Nanobody mutations against an Activator of Hsp90 ATPase homologue domain

The target is Activator of Hsp90 ATPase homologue 1/2-like C-terminal domain-containing protein.

Target sequence: MTNTLNKSIYLKASKADVWAFLTDPDKLAMWFHKPKTALAQGDAYAMYGTTSGDKLMWGDIITATPHSYLEYTFTIAPMGDATSTVKWTLEDVAGGTRLSLVHEGLPAGEDAFVLTLALDKGWDGHFAQLRDALHGAD

Starting nanobody, numbered sequentially along the chain: QVQLVESGGGLVQPGGSLRLSCAASGFTVRLSLMIWVRQAPGKGPEWIAYILGEVVEPRDDSTKGRFTISRDNAKNTLYLQMTSLKPEDTALYYCARVRFSRTVIRYRGPGTQVTVSS

Backbone model:
């Protein structure tokens, strides 16, 4: 049994702009963590803290369909040798883009709940920063 | 050789404050999912706060915002600031590192006793 986190936000930006914020190191660093190179299908990746330089997360880029869909595996230090999957979907809507996150493969059960809670709150914080970066003073 | 050593417990009057410390060695606290847990006599363990990366969230249904988790990365040390202490806060307090390898693994210290009594 695994848990899944589902989140969606609306962004006043094109799918191309949102895509750049999901894949480009300098844009990722504005709201998330910084990889050494742009995220590309088939690559292993790691992302680093923008101040500390610590390796914070890593995995493999499974699918990268420009402006539409990004999927990668997701491991952070507390997960040990376990891994999860992050799936991003970009959809055009009137006035902007709906960005949807599915983060699945998280361990379930009472003992694992603290990890789910930490990731849930963590994604909310990152989404607030992403919205600020794309919207400016909105 | 992962080690966690808690300190700062003791006897305190109701309404008082304590700061608990958890000194860690053998791993980096900043990169870890760290929690504070308490266990009162005759009760199961109660998870009370967590910290992971830049995200700090005191989980505090039972403490009503009176406890705050923090850490000092340079000292590799986790803290629990406790205020407005009540007799029902009397418990053994310990910190733990949570890992999700083959199973959920909690590396914990021996704990530090907090006793709130007149």
């Amino acid at each position: 049994m695994t848990n899944t986190l589902n989140k969606s936000i609306y962004l006043k930006a094109s799918k191309a702009d949102v895509w750049a914020f999901l894949t480009d190191p300098d844009k990722l660093a504005m709201w998330f963590h910084k990889p050494k190179t742009a995220l590309a299908q088939g690559d292993a990746y790691a992302m680093y803290g923008t101040t500390s330089g610590d390796k914070l997360m890593w995995g493999d880029i499974i699918t990268a369909t420009p402006h539409s869909y990004l999927e990668y595996t997701f491991t952070i230090a507390p997960m040990g040798d376990a891994t999860s999957t992050v799936k991003w979907t970009l959809e055009d809507v009137a006035g902007g883009t709906r960005l949807s996150l599915v983060h699945e493969g998280l361990p379930a059960g009472e003992d694992a709940f603290v990890l789910t809670l930490a990731l849930d709150k963590g994604w909310d914080g990152h989404f607030a920063q992403l919205r600020d970066a794309l919207h400016g003073a909105d | 050789q992962v080690q966690l050593v808690e300190s700062g417990g003791g006897l305190v009057q109701p309404g008082g404050s304590l700061r608990l410390s958890c000194a860690a060695s053998g791993f980096t606290v900043r990169l870890s999912l760290m929690i504070w847990v308490r266990q009162a006599p005759g009760k199961g363990p109660e998870w009370i706060a967590y910290i992971l990366g830049e995200v700090v969230e005191p989980r505090d249904d039972s403490t009503k915002g009176r406890f705050t988790i923090s850490r000092d990365n340079a000292k590799n040390t986790l803290y629990l600031q406790m205020t407005s202490l009540k007799p029902e806060d009397t418990a053994l307090y310990y910190c733990a590192r949570v890992r999700f390898s083959r199973t959920v693994i909690r590396y914990r210290g021996p704990g530090t006793q907090v006793t709130v009594s007149s």

Every structure and outcome here is computed, and none has been confirmed by experiment.

1. The nanobody's CDR3 residue V98 grazes target P78 and V114, while R99 grazes target P78 and G80. What do V98G and R99L do? Prediction: The variant ranks lower, so the start remains the working design. No reliable bound arrangement emerges. Glycine may loosen the loop, though the two mutations are not tested separately.

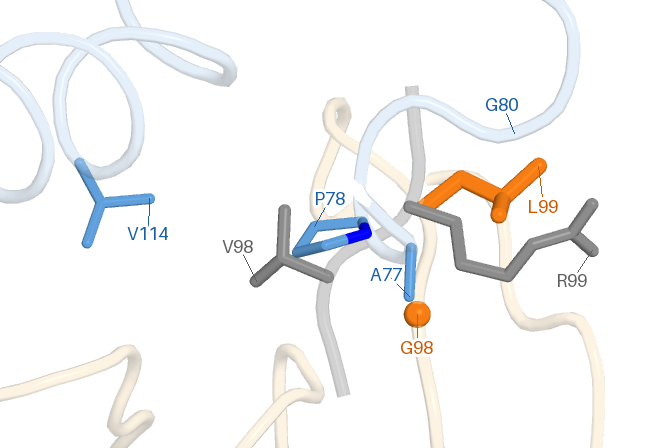
V98G and R99L, with old side chains gray, new ones orange, and target A77, P78, G80 and V114 blue. Here and below, any dashes link polar atoms that lie close in one sampled model; the description keeps to bonds found in a majority of the models.

2. What if the same lightly engaged valine grows, through V98L, while E57D shortens a CDR2 residue that brushes target K121? Prediction: The pair ranks higher and is kept. Binder D57 still brushes K121, L98 extends its light contact to target D111, and binder F100 shifts its packing from target M79 to P78. The larger side chain may help seat CDR3.

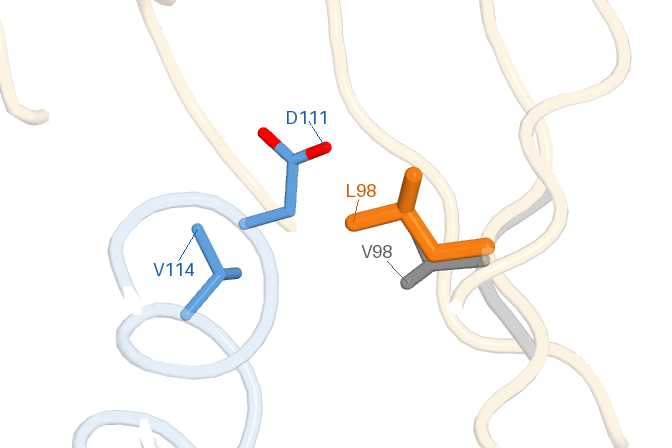
V98L beside target D111 and V114.

3. Binder R99 skims target P78 and G80, and T103 has no lasting contact. How do R99L and T103G fare? Prediction: They bring a predicted gain and join the working design. L99 rests against target P78, whose nonpolar ring plausibly suits leucine. This hints that V98G is the liability in step 1.

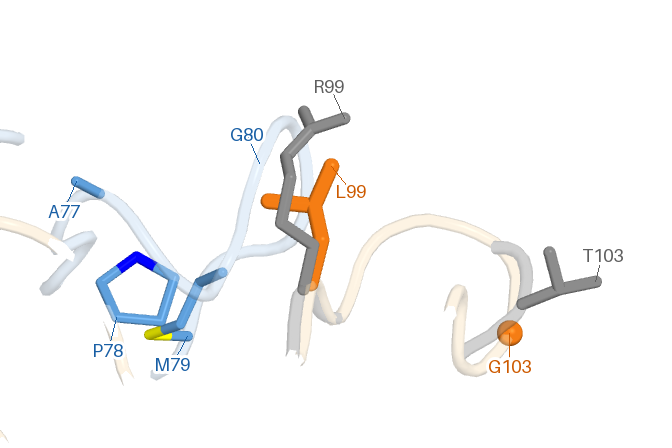
R99L and T103G, with target A77, P78, M79 and G80.

4. In CDR1, R30 forms a salt bridge with target D54, and L31 leans on that same aspartate. What follows from R30E and L31A? Prediction: The predicted loss is large, and both are dropped. The nanobody cannot be placed with confidence. Glutamate probably repels the aspartate, while alanine offers less surface for packing.

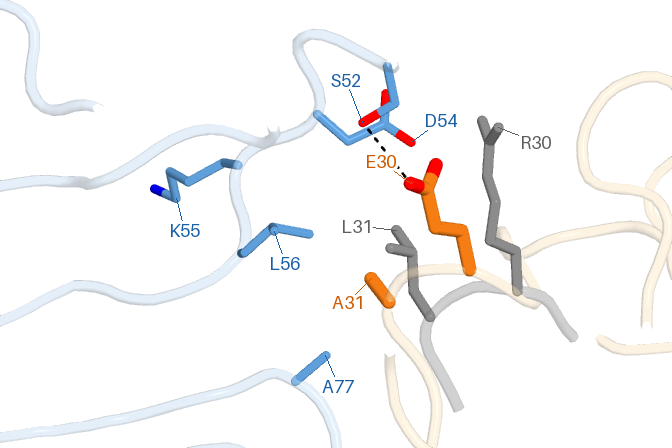
R30E and L31A near target D54, K55, L56 and A77.

5. Binder L98 lightly meets target P78, D111 and V114, and L99 lies against that proline. Where do L98W and L99R leave the design? Prediction: It ranks lower, so both leucines stay. W98 packs broadly against target P78, D111, A112, V114 and L115 and hydrogen-bonds to the D111 backbone, while R99 makes only glancing contact. Binder F100 trades target A112 and L115 for M79 and A82, suggesting that tryptophan crowds it out of its place.

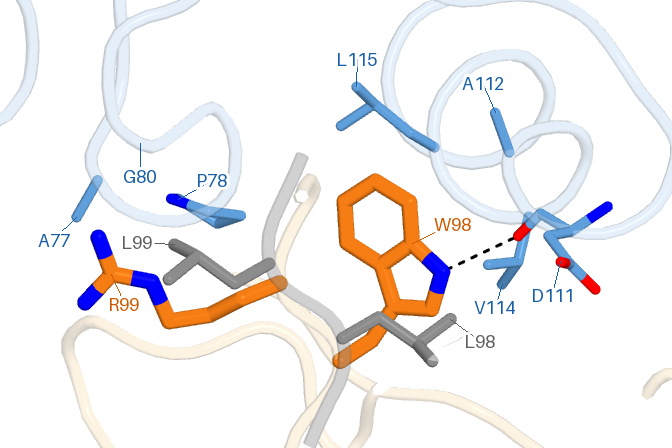
L98W and L99R among target P78, D111, A112, V114 and L115.

6. T28 in CDR1 has no steady partner, and V56 in CDR2 makes a backbone hydrogen bond to target K121. What comes of T28P and V56H? Prediction: This variant ranks higher and becomes the working design. H56 keeps the bond, and P28 stays out of contact. Binder D57 gains packing and a salt bridge with K121, which may outweigh the hydrogen bond lost between binder Y50 and the target L117 backbone.

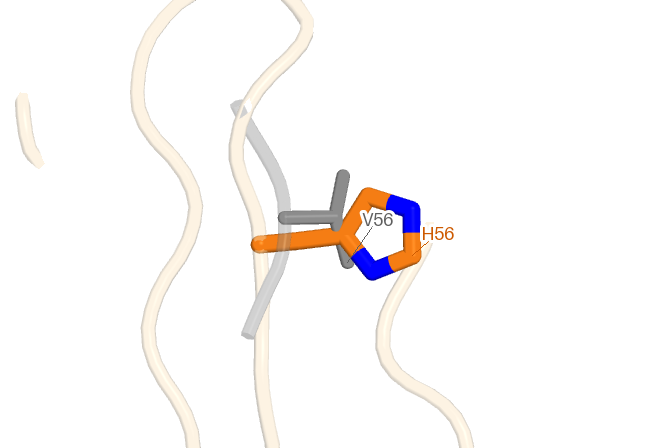
V56H, with no target residue near enough to draw.

7. With binder L31 against target D54 and H56 bonded to target K121, what is the effect of L31K and H56Y? Prediction: The result is a predicted loss, and neither is retained. Both contacts survive, leaving the drop unexplained. Despite its positive charge, K31 forms no salt bridge with the aspartate.

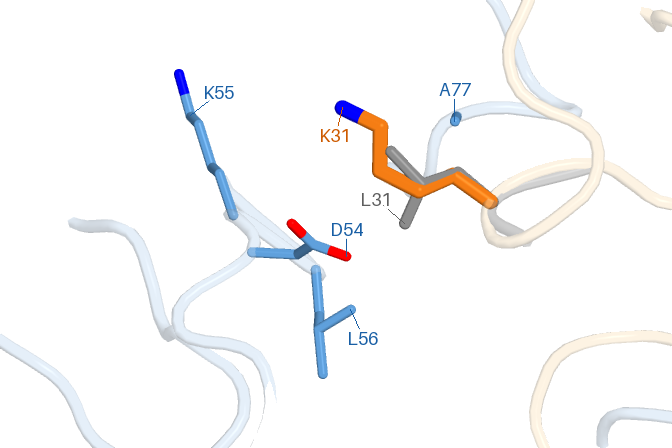
L31K beside target D54, K55, L56 and A77.

8. In CDR2, Y50 covers target V114, L117 and A118, while V55 meets target A118 and K121. How do Y50V and V55T compare? Prediction: They rank lower and are set aside. V50 reaches only V114, and T55 only A118. Reduced coverage of this helix probably costs more than is recovered by new contacts from binder W47 to target F113 and binder R102 to target D81.

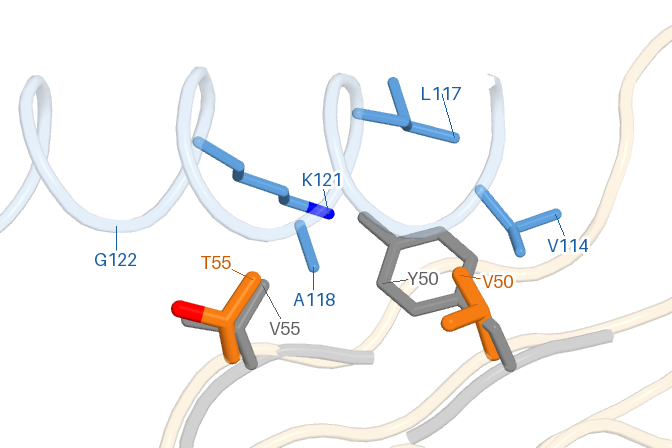
Y50V and V55T facing target V114, L117, A118 and K121.

9. CDR3's S101 hydrogen-bonds to the backbone of target D81, and V104 presses on target D111. What about S101T with V104S? Prediction: A predicted gain carries both forward. T101 preserves the bond, S104 only brushes D111, and binder L98 settles against target D111 and V114. A small polar residue at 104 may suit the nearby acid and leave the leucine more room.

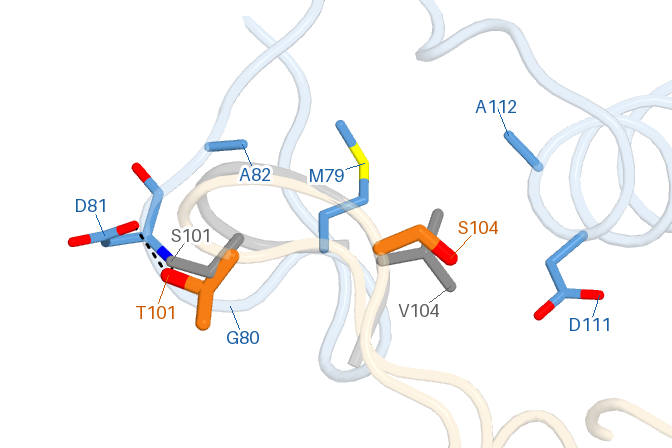
S101T and V104S, with target G80, D81, D111 and A112.

10. Binder L33 nestles among target P78, V114 and L115, while D57 lies against target K121 in a salt bridge. What happens with L33D and D57W? Prediction: The variant ranks far lower and is discarded. The model finds no dependable placement. Burying a charge in a hydrophobic patch is likely costly, and tryptophan cannot replace the salt bridge.

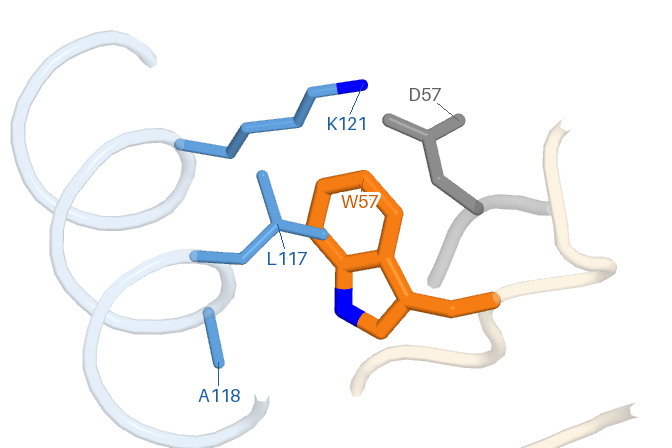
D57W, with target L117, A118 and K121.

11. Suppose D57N changes that same partner of target K121, and L99P replaces the leucine resting on target P78. How does the design respond? Prediction: It suffers a large predicted loss, so neither mutation stays. Both new residues lack steady contacts, and binder L98 loses its packing with target D111. Binder F100 gains packing with target P78 and M79 but loses its backbone hydrogen bond to P78, suggesting that proline distorts CDR3.

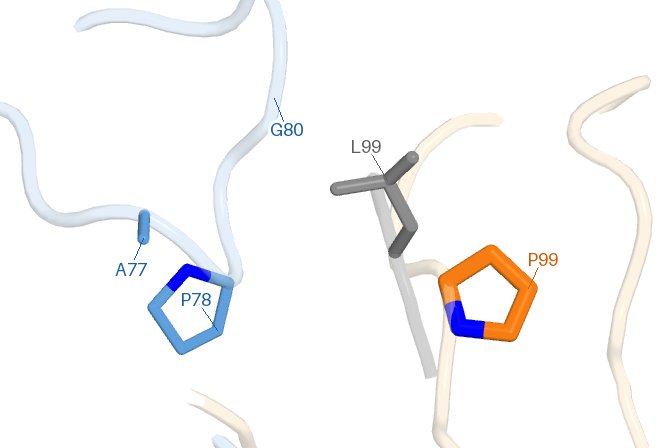
L99P near target A77, P78 and G80.

12. Binder V29, E54 and P58 have no persistent target contacts, while T101 bonds to the target D81 backbone. What do V29L, E54D, P58F and T101S do together? Prediction: The combination ranks higher, and all are adopted. S101 hydrogen-bonds to D81, and the other new residues remain out of contact. Binder D57 loses its packing with target K121 but keeps the salt bridge. These contacts give no clear reason for the gain.

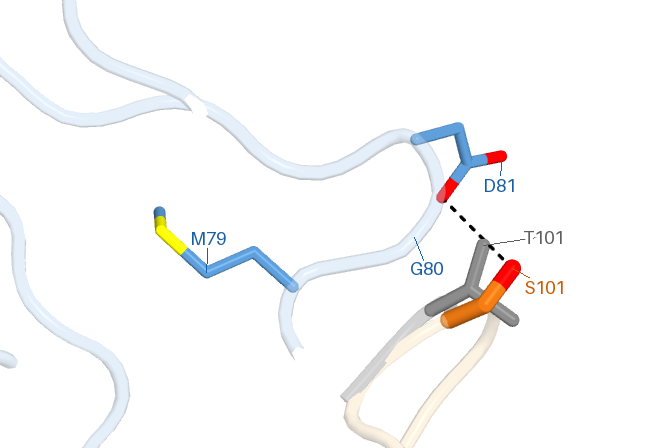
T101S beside target M79, G80 and D81.

13. Binder L52 spans target P78 and A118, and D57 pairs with target K121. Where do L52V and D57Q rank? Prediction: They rank lower, and the working design stands. V52 scarcely reaches its partners, Q57 touches K121 without a salt bridge, and binder V55 loses target A118. Both shorter reach and lost charge may contribute.

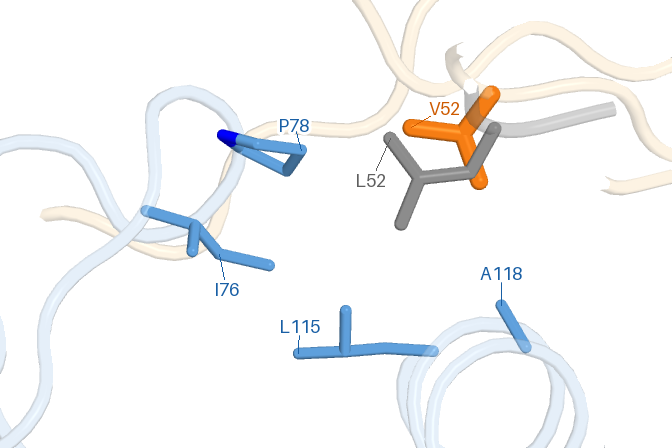
L52V among target I76, P78, L115 and A118.

14. Target D81 has a hydrogen bond with binder S101 and faint contact with binder R102. What changes with S101T and R102Y? Prediction: The ranking is about level, and the pair is not taken up. T101 only skims target M79, G80 and D81, while Y102 makes a backbone hydrogen bond to D81, perhaps compensating for the one lost.

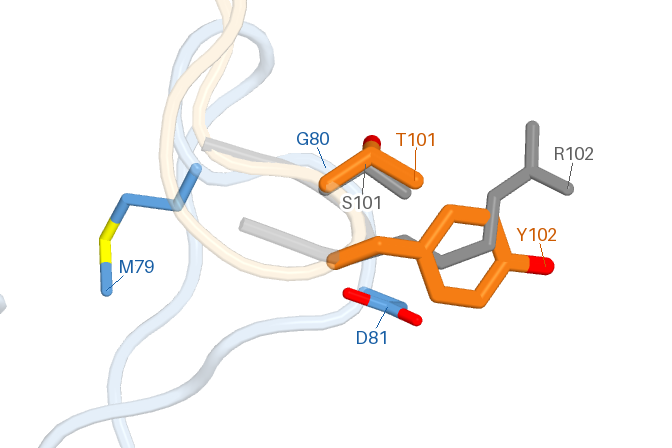
S101T and R102Y near target M79, G80 and D81.

15. Binder H56 bonds through its backbone to target K121, and I105 has no regular partner. How do H56S and I105T perform? Prediction: The ranking is essentially unchanged, so the working design stays as it is. S56 keeps the bond and T105 remains out of contact, consistent with a backbone interaction that different side chains can support.

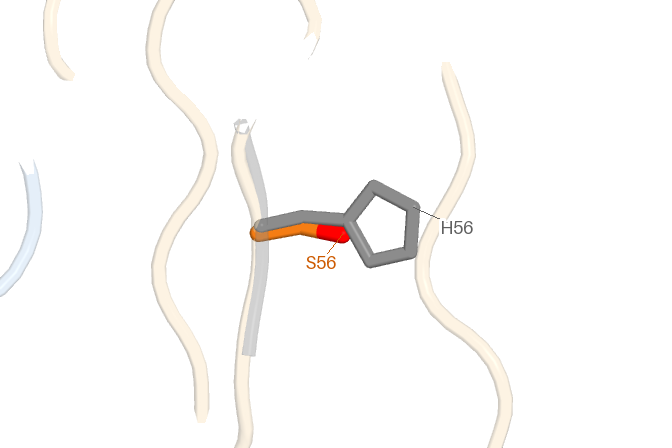
H56S, with no target residue within drawing range.

16. Binder L31 contacts target D54. Binder F100 shares a backbone hydrogen bond with target P78 and sits against P107, D111, A112 and L115. What results from L31D and F100Y? Prediction: The pair gives a predicted loss and is left out. Y100 keeps those contacts and adds hydrogen bonds to the backbones of target G80 and D111, but binder L98 loses its D111 packing and binder S101 its bond to target D81. D31 shifts to target A77, possibly repelled by target D54. Either mutation could be responsible.

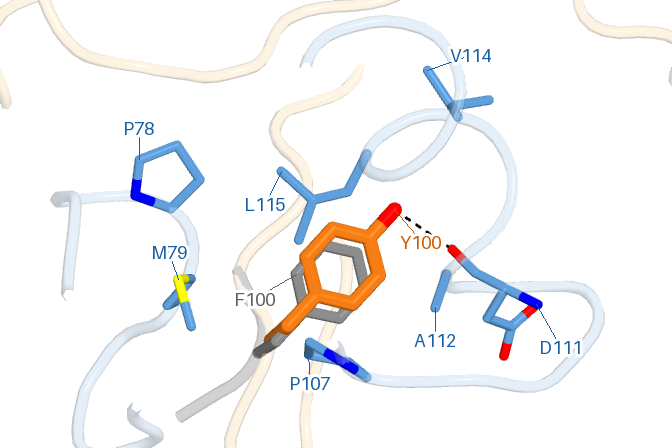
F100Y among target P78, P107, D111, A112 and L115.

The best design overall comes from step 12. It ranks far higher than the start, has a confidently predicted interface, and carries T28P, V29L, E54D, V56H, E57D, P58F, V98L, R99L, T103G and V104S.

Final sequence: QVQLVESGGGLVQPGGSLRLSCAASGFPLRLSLMIWVRQAPGKGPEWIAYILGDVHDFRDDSTKGRFTISRDNAKNTLYLQMTSLKPEDTALYYCARLLFSRGSIRYRGPGTQVTVSS

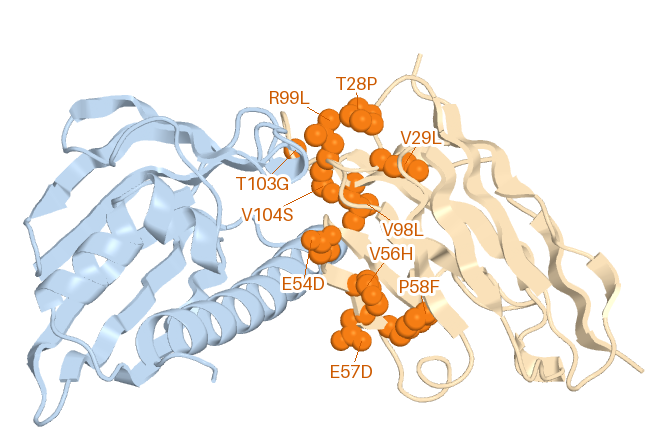
The whole final complex, with the target pale blue, the binder pale orange and side chains that differ from the start as orange spheres.

The predictions favor a binder that covers target P78 and the helical face of V114, L115, L117 and A118 with hydrophobic side chains. Binder L33, W47, Y50, L52 and V55 supply much of this surface, joined in CDR3 by leucines at 98 and 99 and phenylalanine at 100, whose backbone bonds to target P78.

Around that patch, the predictions favor complementary charges: binder R30 with target D54, and binder D57 with target K121. The final model also pairs binder R106 with target D111, although no step tests it. A small hydroxyl side chain at binder 101 suits target D81.

The changes to avoid appear to be acids at binder 30, 31 or 33, shorter side chains at 50 or 52, loss of charge at 57, glycine or tryptophan at 98, and proline at 99. Because the mutations come in groups, each preference for a single position remains an inference.